# Side-chain replacements in a nanobody against a PTS EIIA domain protein

The target was a PTS EIIA type-2 domain-containing protein from an unclassified Phenylobacterium, and the sequence used may represent a single domain. The site combined helices and loops that presented hydrophobic, polar and charged side chains.

Target sequence: MLIRDILTERDIVLDVLATDKAAVLARAAILLARTAGADQQTIGEALVAREQTGSTGFGSGVAIPHALVGGISAPTACLLLLGQPVAYDAIDERPVDIALGLLWPKHDTRGFLPGLAQIARVMRSGRTRKLLRTAPTAAAALAYLDQKVEASAPQDADVRLAGQDLYLQYA

Starting binder, a 116-residue nanobody: QVQLVESGGGLVQPRGSLRLSCAASGFTLFLYVVSWYRQAPGKEREMVSTINLLMGDTNYSDSVKGRFTISRDNAKNTVYLHMNSLKPEDTAVYYCNAKNGPGNPWGQGTQVTVSS

All structures and binding effects described here were computed, and none is an experimental finding. Numbering is sequential along each chain.

In the starting model, the binder's CDR1 lay against target residues including Leu116, Ala117 and Tyr167. CDR2 met the target's Phe58, Ala120 and Arg124, and CDR3 reached its Ile91 and Tyr170. Each trial was made on the best design so far, called the incumbent.

## Trial 1: T28P and L31Q

Both replacements fell in CDR1, where Thr28 rested on the target's Gly163 and Tyr167, and Leu31 on its Leu116 and Tyr167. Against the incumbent, the variant lost heavily on predicted affinity and was dropped. No reliable pose emerged. Proline may have distorted the loop, or glutamine may have been too polar for its neighbours.

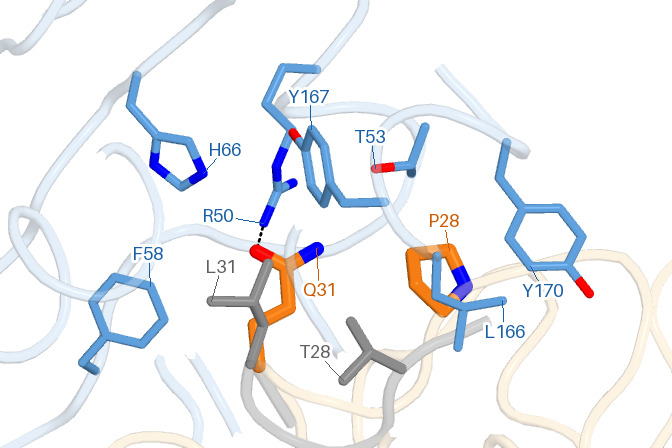
T28P and L31Q, with old side chains in gray, new ones in orange and target residues, including Phe58, Leu166 and Tyr167, in blue. These views use one predicted model apiece and draw its polar contacts as dashes; only those that persist from model to model count as bonds in the text.

## Trial 2: T28E and L31I

The same binder residues, both touching target Tyr167, became glutamate and isoleucine. The modelled complex was likely far looser than with the incumbent, which stayed. The variant could not be placed with confidence. Isoleucine preserved hydrophobicity, so its branching or the glutamate's charge may have been responsible.

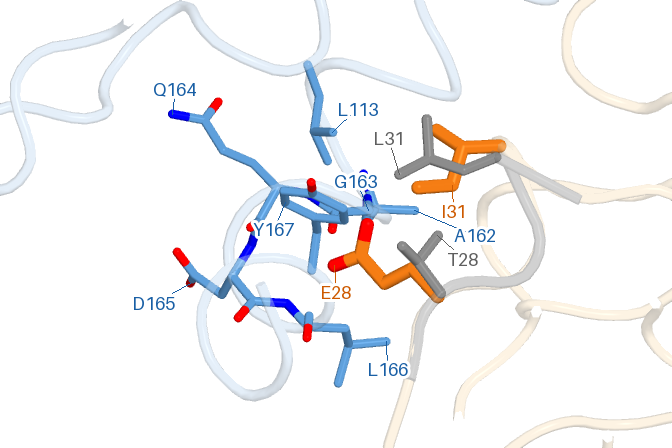
T28E and L31I laid onto the earlier pose, near target Leu113, Gly163 and Tyr167.

## Trial 3: Y32L and V33G

In CDR1, Tyr32 grazed target Ile91 and Val33 packed against it. Their replacement by leucine and glycine tended to leave predicted binding alone, and the incumbent was retained.

The pose shifted, leaving Leu32 and Gly33 in faint contact with target Tyr167 and Ile91, respectively. Binder Phe30 lost target Ala117 and binder Leu31 lost target Tyr167, while binder Tyr37 and Lys99 gained hydrogen bonds to target Glu93 and Ser55. Gains and losses may have cancelled.

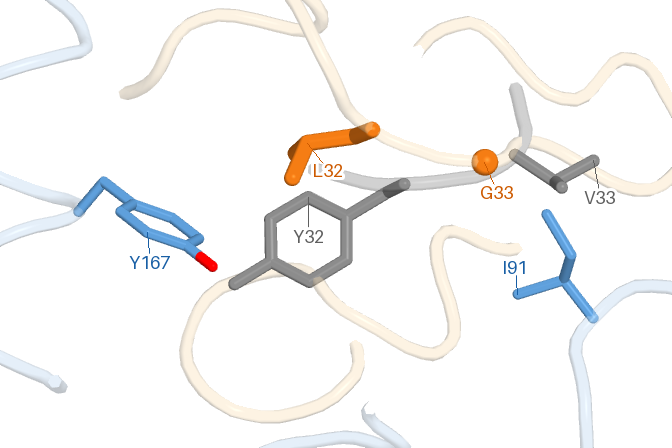
Y32L and V33G with target Ile91 and Tyr167.

## Trial 4: G101D

Gly101 in CDR3 had no lasting contact with the target. Against the incumbent, the aspartate variant lost by a wide margin on computed affinity and was set aside. Its pose was uncertain, and the contacts did not explain the loss. The loop may have needed a backbone conformation that glycine adopts most easily.

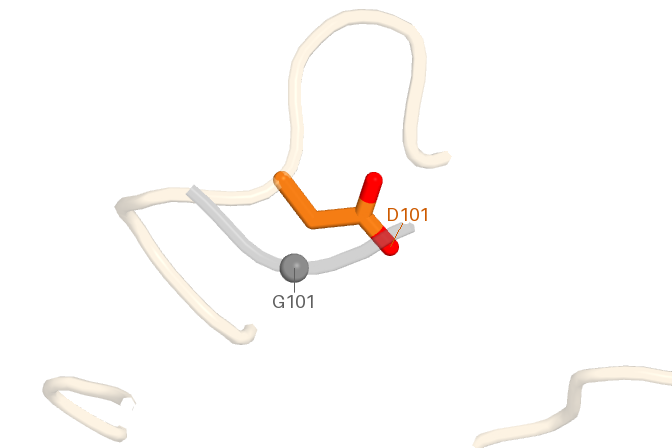
G101D laid onto the earlier pose, with no target residue close enough to draw.

## Trial 5: G26L and F30A

In CDR1, Gly26 brushed the target's Leu166 and Tyr170, while Phe30 lay on its Ala117 and Val159. The complex bearing leucine and alanine was predicted to be looser than with the incumbent, so neither was kept. No dependable geometry resulted. Removing the aromatic ring plausibly cost hydrophobic packing, although added bulk at position 26 could also have mattered.

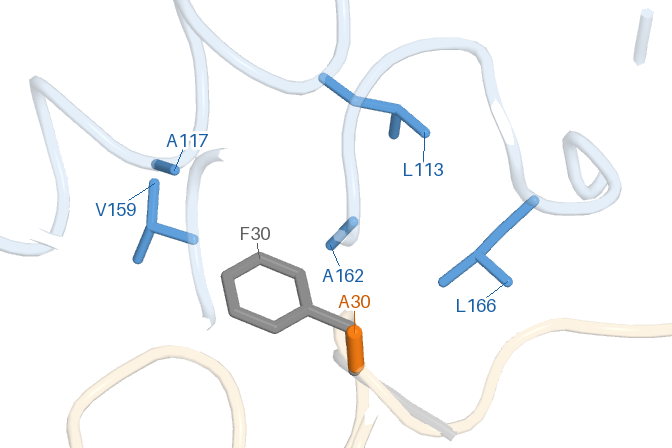
F30A with target Leu113, Ala117 and Val159.

## Trial 6: K99H

Lys99 in CDR3 leaned on target Ile91 and hydrogen-bonded to its backbone. Histidine here tended to worsen predicted binding greatly, and lysine stayed. The model did not settle on a pose. Histidine is shorter, stiffer and usually neutral, so it probably could not supply lysine's reach or charge.

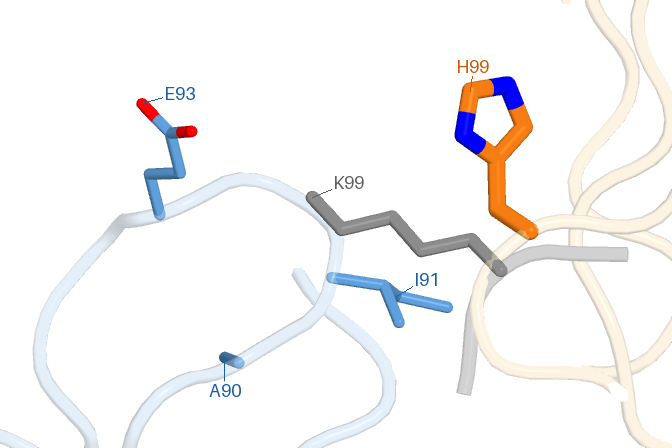
K99H with target Ala90, Ile91 and Glu93.

## Trial 7: G26W and L54K

Binder Gly26, at the fringe of target Leu166 and Tyr170, became tryptophan. Lysine replaced CDR2's Leu54, which touched target Phe58 and Ala120 and made a backbone hydrogen bond to target Arg124. Against the incumbent, the variant lost badly on predicted affinity and was discarded. It had no trustworthy pose. Burying a charge among nonpolar residues was a plausible cause, but the tryptophan could not be excluded.

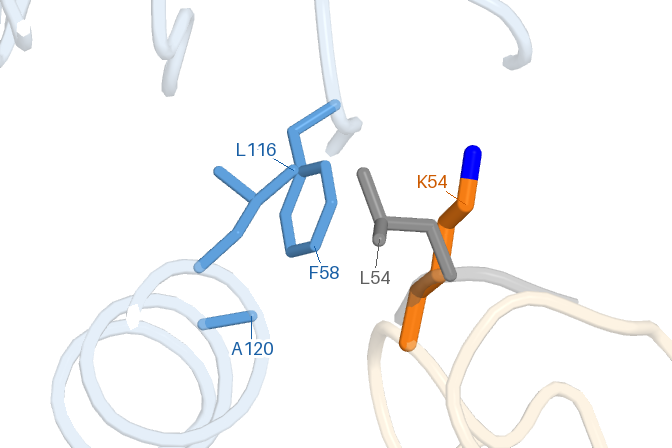
L54K with target Phe58, Leu116 and Ala120.

## Trial 8: V33K and L54F

Binder Val33, resting on target Ile91, became lysine, and binder Leu54, against target Phe58 and Ala120, became phenylalanine. The modelled complex was likely far tighter than with the incumbent, and this variant took its place.

Lys33 still packed against target Ile91. Phe54 kept leucine's contacts and also reached target Ile64 and Leu116. Elsewhere, binder Leu31 gained target Phe58, and binder Thr28 left target Gly163. The larger ring probably filled the hydrophobic pocket more completely, though neither replacement was tested alone.

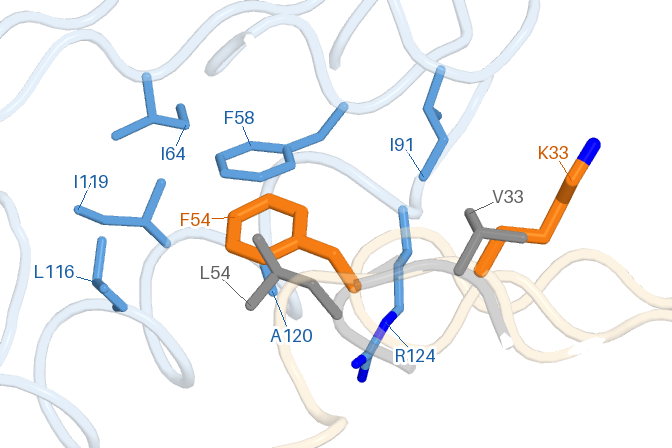
V33K and L54F with target Phe58, Ile64, Ile91, Leu116 and Ala120.

## Trial 9: L53D

Leu53 in CDR2 hydrogen-bonded through its backbone to target Arg124. Aspartate here worsened predicted binding sharply and was rejected. No pose could be assigned reliably. Aspartate could in principle make the same backbone bond, so the loss may have come from placing a charge near the target's nonpolar Phe58 and Ile91.

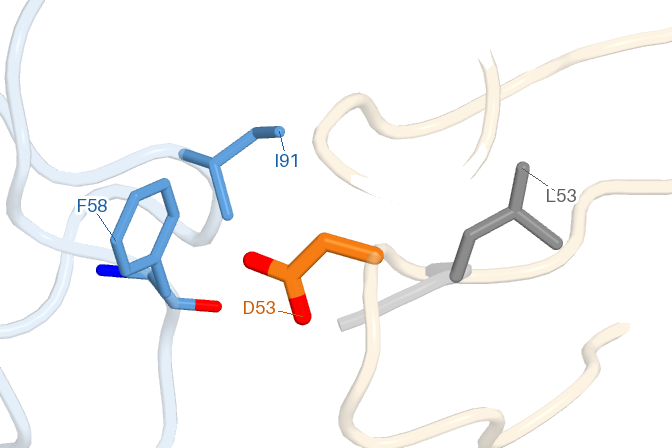
L53D laid onto the earlier pose, with target Phe58 and Ile91.

## Trial 10: N100G

Asn100 in CDR3 only skimmed target Thr53 and Ile91. Against the incumbent, the glycine variant tied on predicted affinity and was not adopted. Gly100 lightly touched target Thr53 and Gly54, and binder Asn74 gained a hydrogen bond to the backbone of target Gln155. The side chain at position 100 apparently contributed little in this setting.

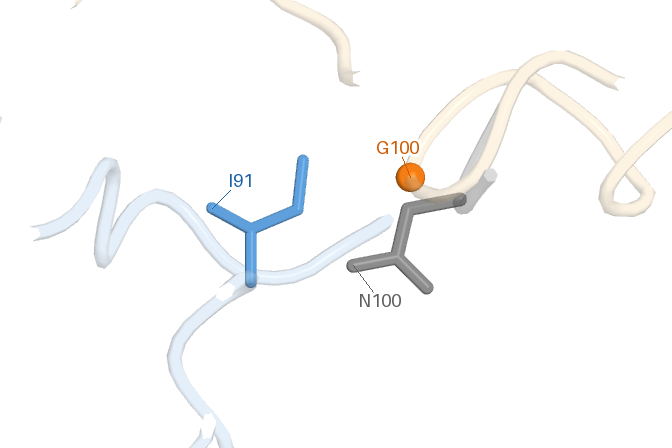
N100G with target Ile91.

## Trial 11: F54D

Binder Phe54 sat among the target's Phe58, Ile64, Leu116 and Ala120. The complex bearing aspartate there was predicted to be far looser than with the incumbent, so phenylalanine remained. The variant's placement was unresolved. This single replacement showed that the position mattered, probably because a small, charged group left the pocket unfilled and was costly to strip of water.

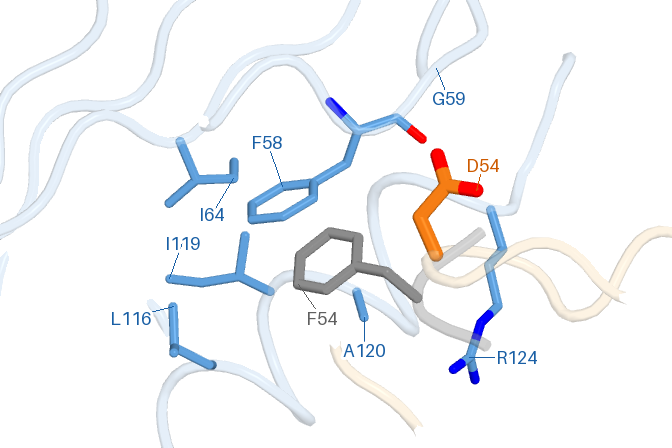
F54D laid onto the earlier pose, among target Phe58, Ile64, Leu116 and Ala120.

## Trial 12: D57E

Asp57 in CDR2 made glancing contact with target Ser60. Lengthening it to glutamate tended to leave computed binding unchanged, and the incumbent stood. Glu57 hydrogen-bonded to target Ser60 but also approached target Asp92, so repulsion between like charges may have offset the new bond.

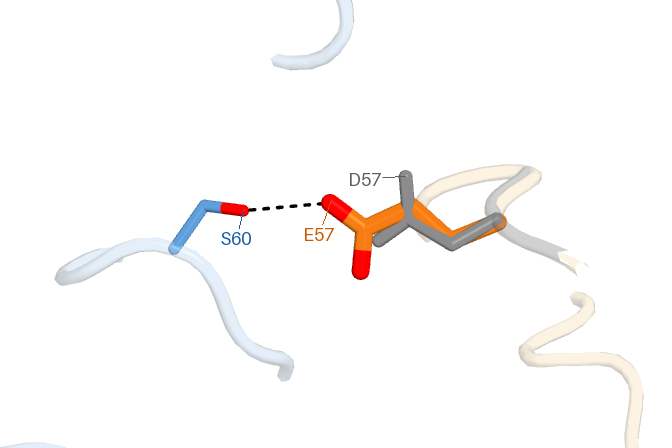
D57E with target Ser60.

## Trial 13: F27H and F54Y

CDR1's Phe27, which grazed target Leu166 and Gln169, became histidine. Binder Phe54, in the pocket by target Phe58 and Ile64, became tyrosine. Against the incumbent, the variant lost heavily on expected affinity and was dropped. It yielded no convincing pose. The tyrosine hydroxyl may have lacked room or a partner, or histidine may have unsettled CDR1.

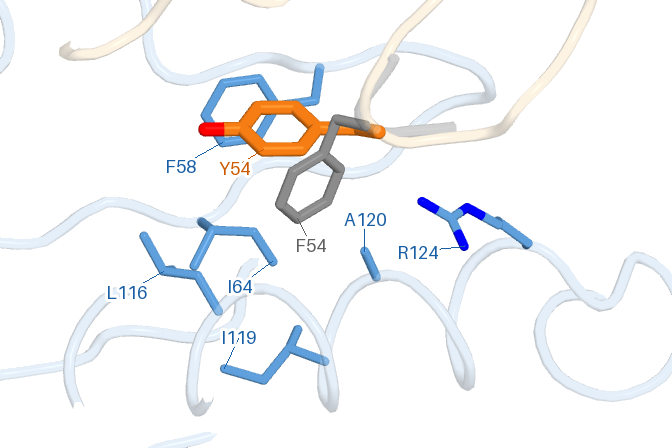
F54Y laid onto the earlier pose, among target Phe58, Ile64, Leu116 and Ile119.

## Trial 14: F30S and F54L

Binder Phe30, lying on target Leu116, Ala117 and Val159, became serine, while the pocket residue Phe54 reverted to leucine. The modelled complex was likely much looser than with the incumbent, which was kept. New contacts could not be read reliably. Both replacements removed aromatic surface and probably reduced hydrophobic burial, in unknown shares.

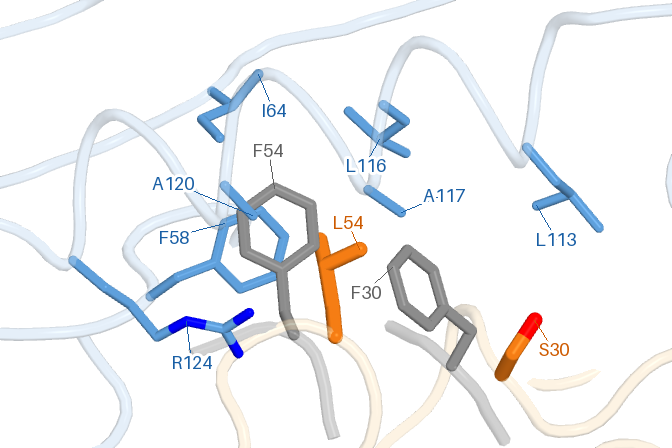
F30S and F54L with target Phe58, Ile64, Leu116 and Ala117.

## Trial 15: G56D and P102N

Gly56 in CDR2 just reached target Arg124, and Pro102 in CDR3 had no persistent target contact in the incumbent. Aspartate and asparagine together tended to improve predicted binding, and the variant became the incumbent.

Asp56 packed against target Arg124, while Asn102 brushed target Gln52. Binder Asn100 gained contact with target Gly54 and a hydrogen bond to the backbone of target Ser55, although binder Met55 lost target Phe58. An acid beside arginine may have helped, as may freeing CDR3 from proline's constraint.

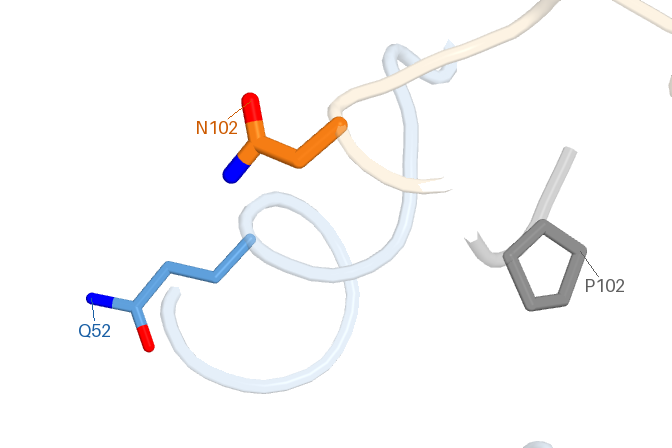
P102N with target Gln52, the earlier binder laid onto the variant's pose.

## Trial 16: F30L and L31P

Binder Phe30 now touched the target's Leu116, Ala117, Ala120 and Val159, and binder Leu31 touched its Phe58 and Tyr167. Against the incumbent, the variant lost greatly on predicted affinity and was not carried forward.

In a shifted pose, both new residues met target Phe58, but target Val159 and Tyr167 dropped out of their contacts. Binder Tyr32 gained hydrogen bonds to target Arg50 and Gly54, while binder Asn52 and Leu53 lost theirs to target Phe58 and Arg124. Reshaping CDR1 seemed to have pulled CDR2 out of place.

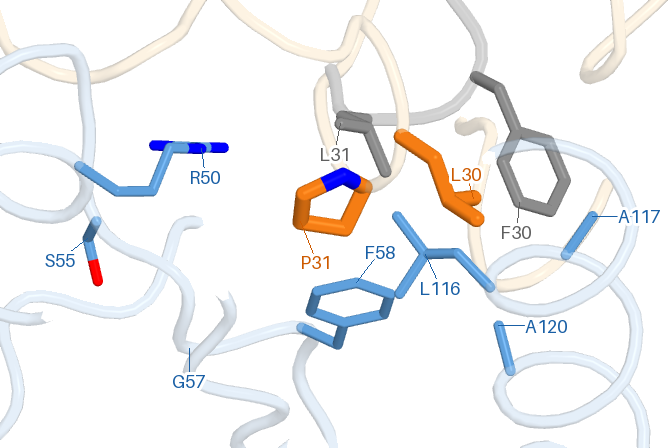
F30L and L31P with target Arg50, Phe58, Leu116 and Ala117.

## Trial 17: F54M and N100F

Binder Phe54 contacted target Phe58, Ile64 and Ala120, with a backbone bond to target Arg124. Binder Asn100 lay against target Gly54, Ser55 and Ile91. The complex bearing methionine and phenylalanine was predicted to be far looser than with the incumbent, which stayed.

The pose moved. Met54 touched target Phe58, Leu116 and Ala120 but lost Ile64 and the Arg124 bond, and Phe100 merely grazed target Thr53. Flexible methionine may have anchored CDR2 less well, or the new ring may have displaced CDR3.

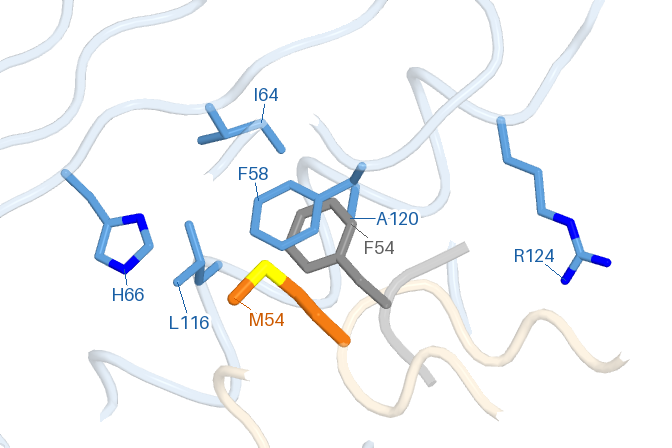
F54M with target Phe58, Ile64, Leu116 and Arg124.

## Trial 18: N100G

Glycine again replaced binder Asn100, which now packed against target Gly54, Ser55 and Ile91 and hydrogen-bonded to the serine's backbone. The replacement tended to improve predicted binding and was kept.

Gly100 made only light contacts, but binder Asn102 gained a backbone-to-backbone hydrogen bond with target Thr53. Glycine may have let the loop settle into that pairing. Proline has no backbone NH to donate, so the binder's Pro102 could explain the earlier tie, although position 56 also differed then.

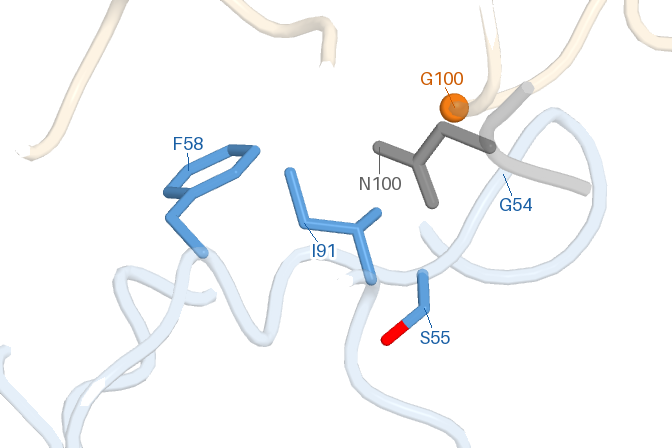
N100G with target Gly54, Ser55, Phe58 and Ile91.

## The resulting design

The best design came from trial 18 and carried V33K, L54F, G56D, N100G and P102N. It was predicted to bind far better than the start, with a confidently modelled interface.

Final sequence: QVQLVESGGGLVQPRGSLRLSCAASGFTLFLYKVSWYRQAPGKEREMVSTINLFMDDTNYSDSVKGRFTISRDNAKNTVYLHMNSLKPEDTAVYYCNAKGGNGNPWGQGTQVTVSS

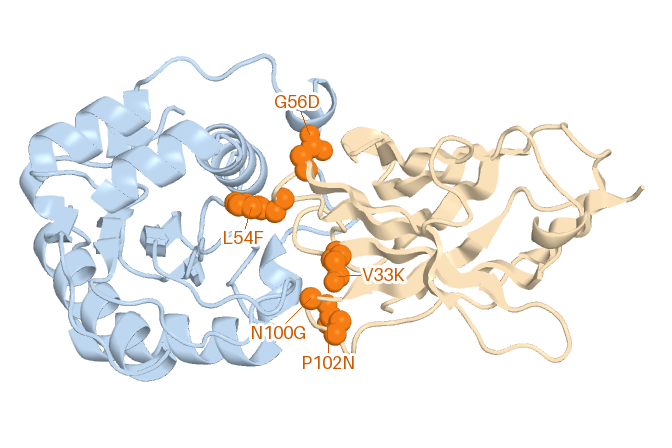
The whole final complex, with the target pale blue, the binder pale orange and side chains that differ from the start as orange spheres.

## What this target wants from a binder

The predictions favored a hydrophobic centre. Binder Phe54 sat against target Phe58, Ile64 and Ala120, while binder Phe30 and Leu31 covered the patch around target Leu116. Every variant that gave up one of these residues fared worse, though only F54D did so without another replacement.

Around that centre, the models favored polar anchors. Binder Asn52 bonded to the backbone of target Phe58, and target Arg124 met the backbones of binder Leu53 and Phe54, with Asp56 alongside. Binder Lys33 bonded to the backbone of target Ile91, and binder Lys99 formed a salt bridge with target Glu93. Framework Asn74 added contacts around target Gln155. CDR3 did best with glycines at 100 and 101 followed by asparagine.

The predictions argued most directly against aspartate at binder positions 53, 54 and 101 and histidine at 99, and less directly against smaller side chains at 30 or proline in CDR1. They also suggested that a neutral replacement can be worth retesting once its neighbours have changed.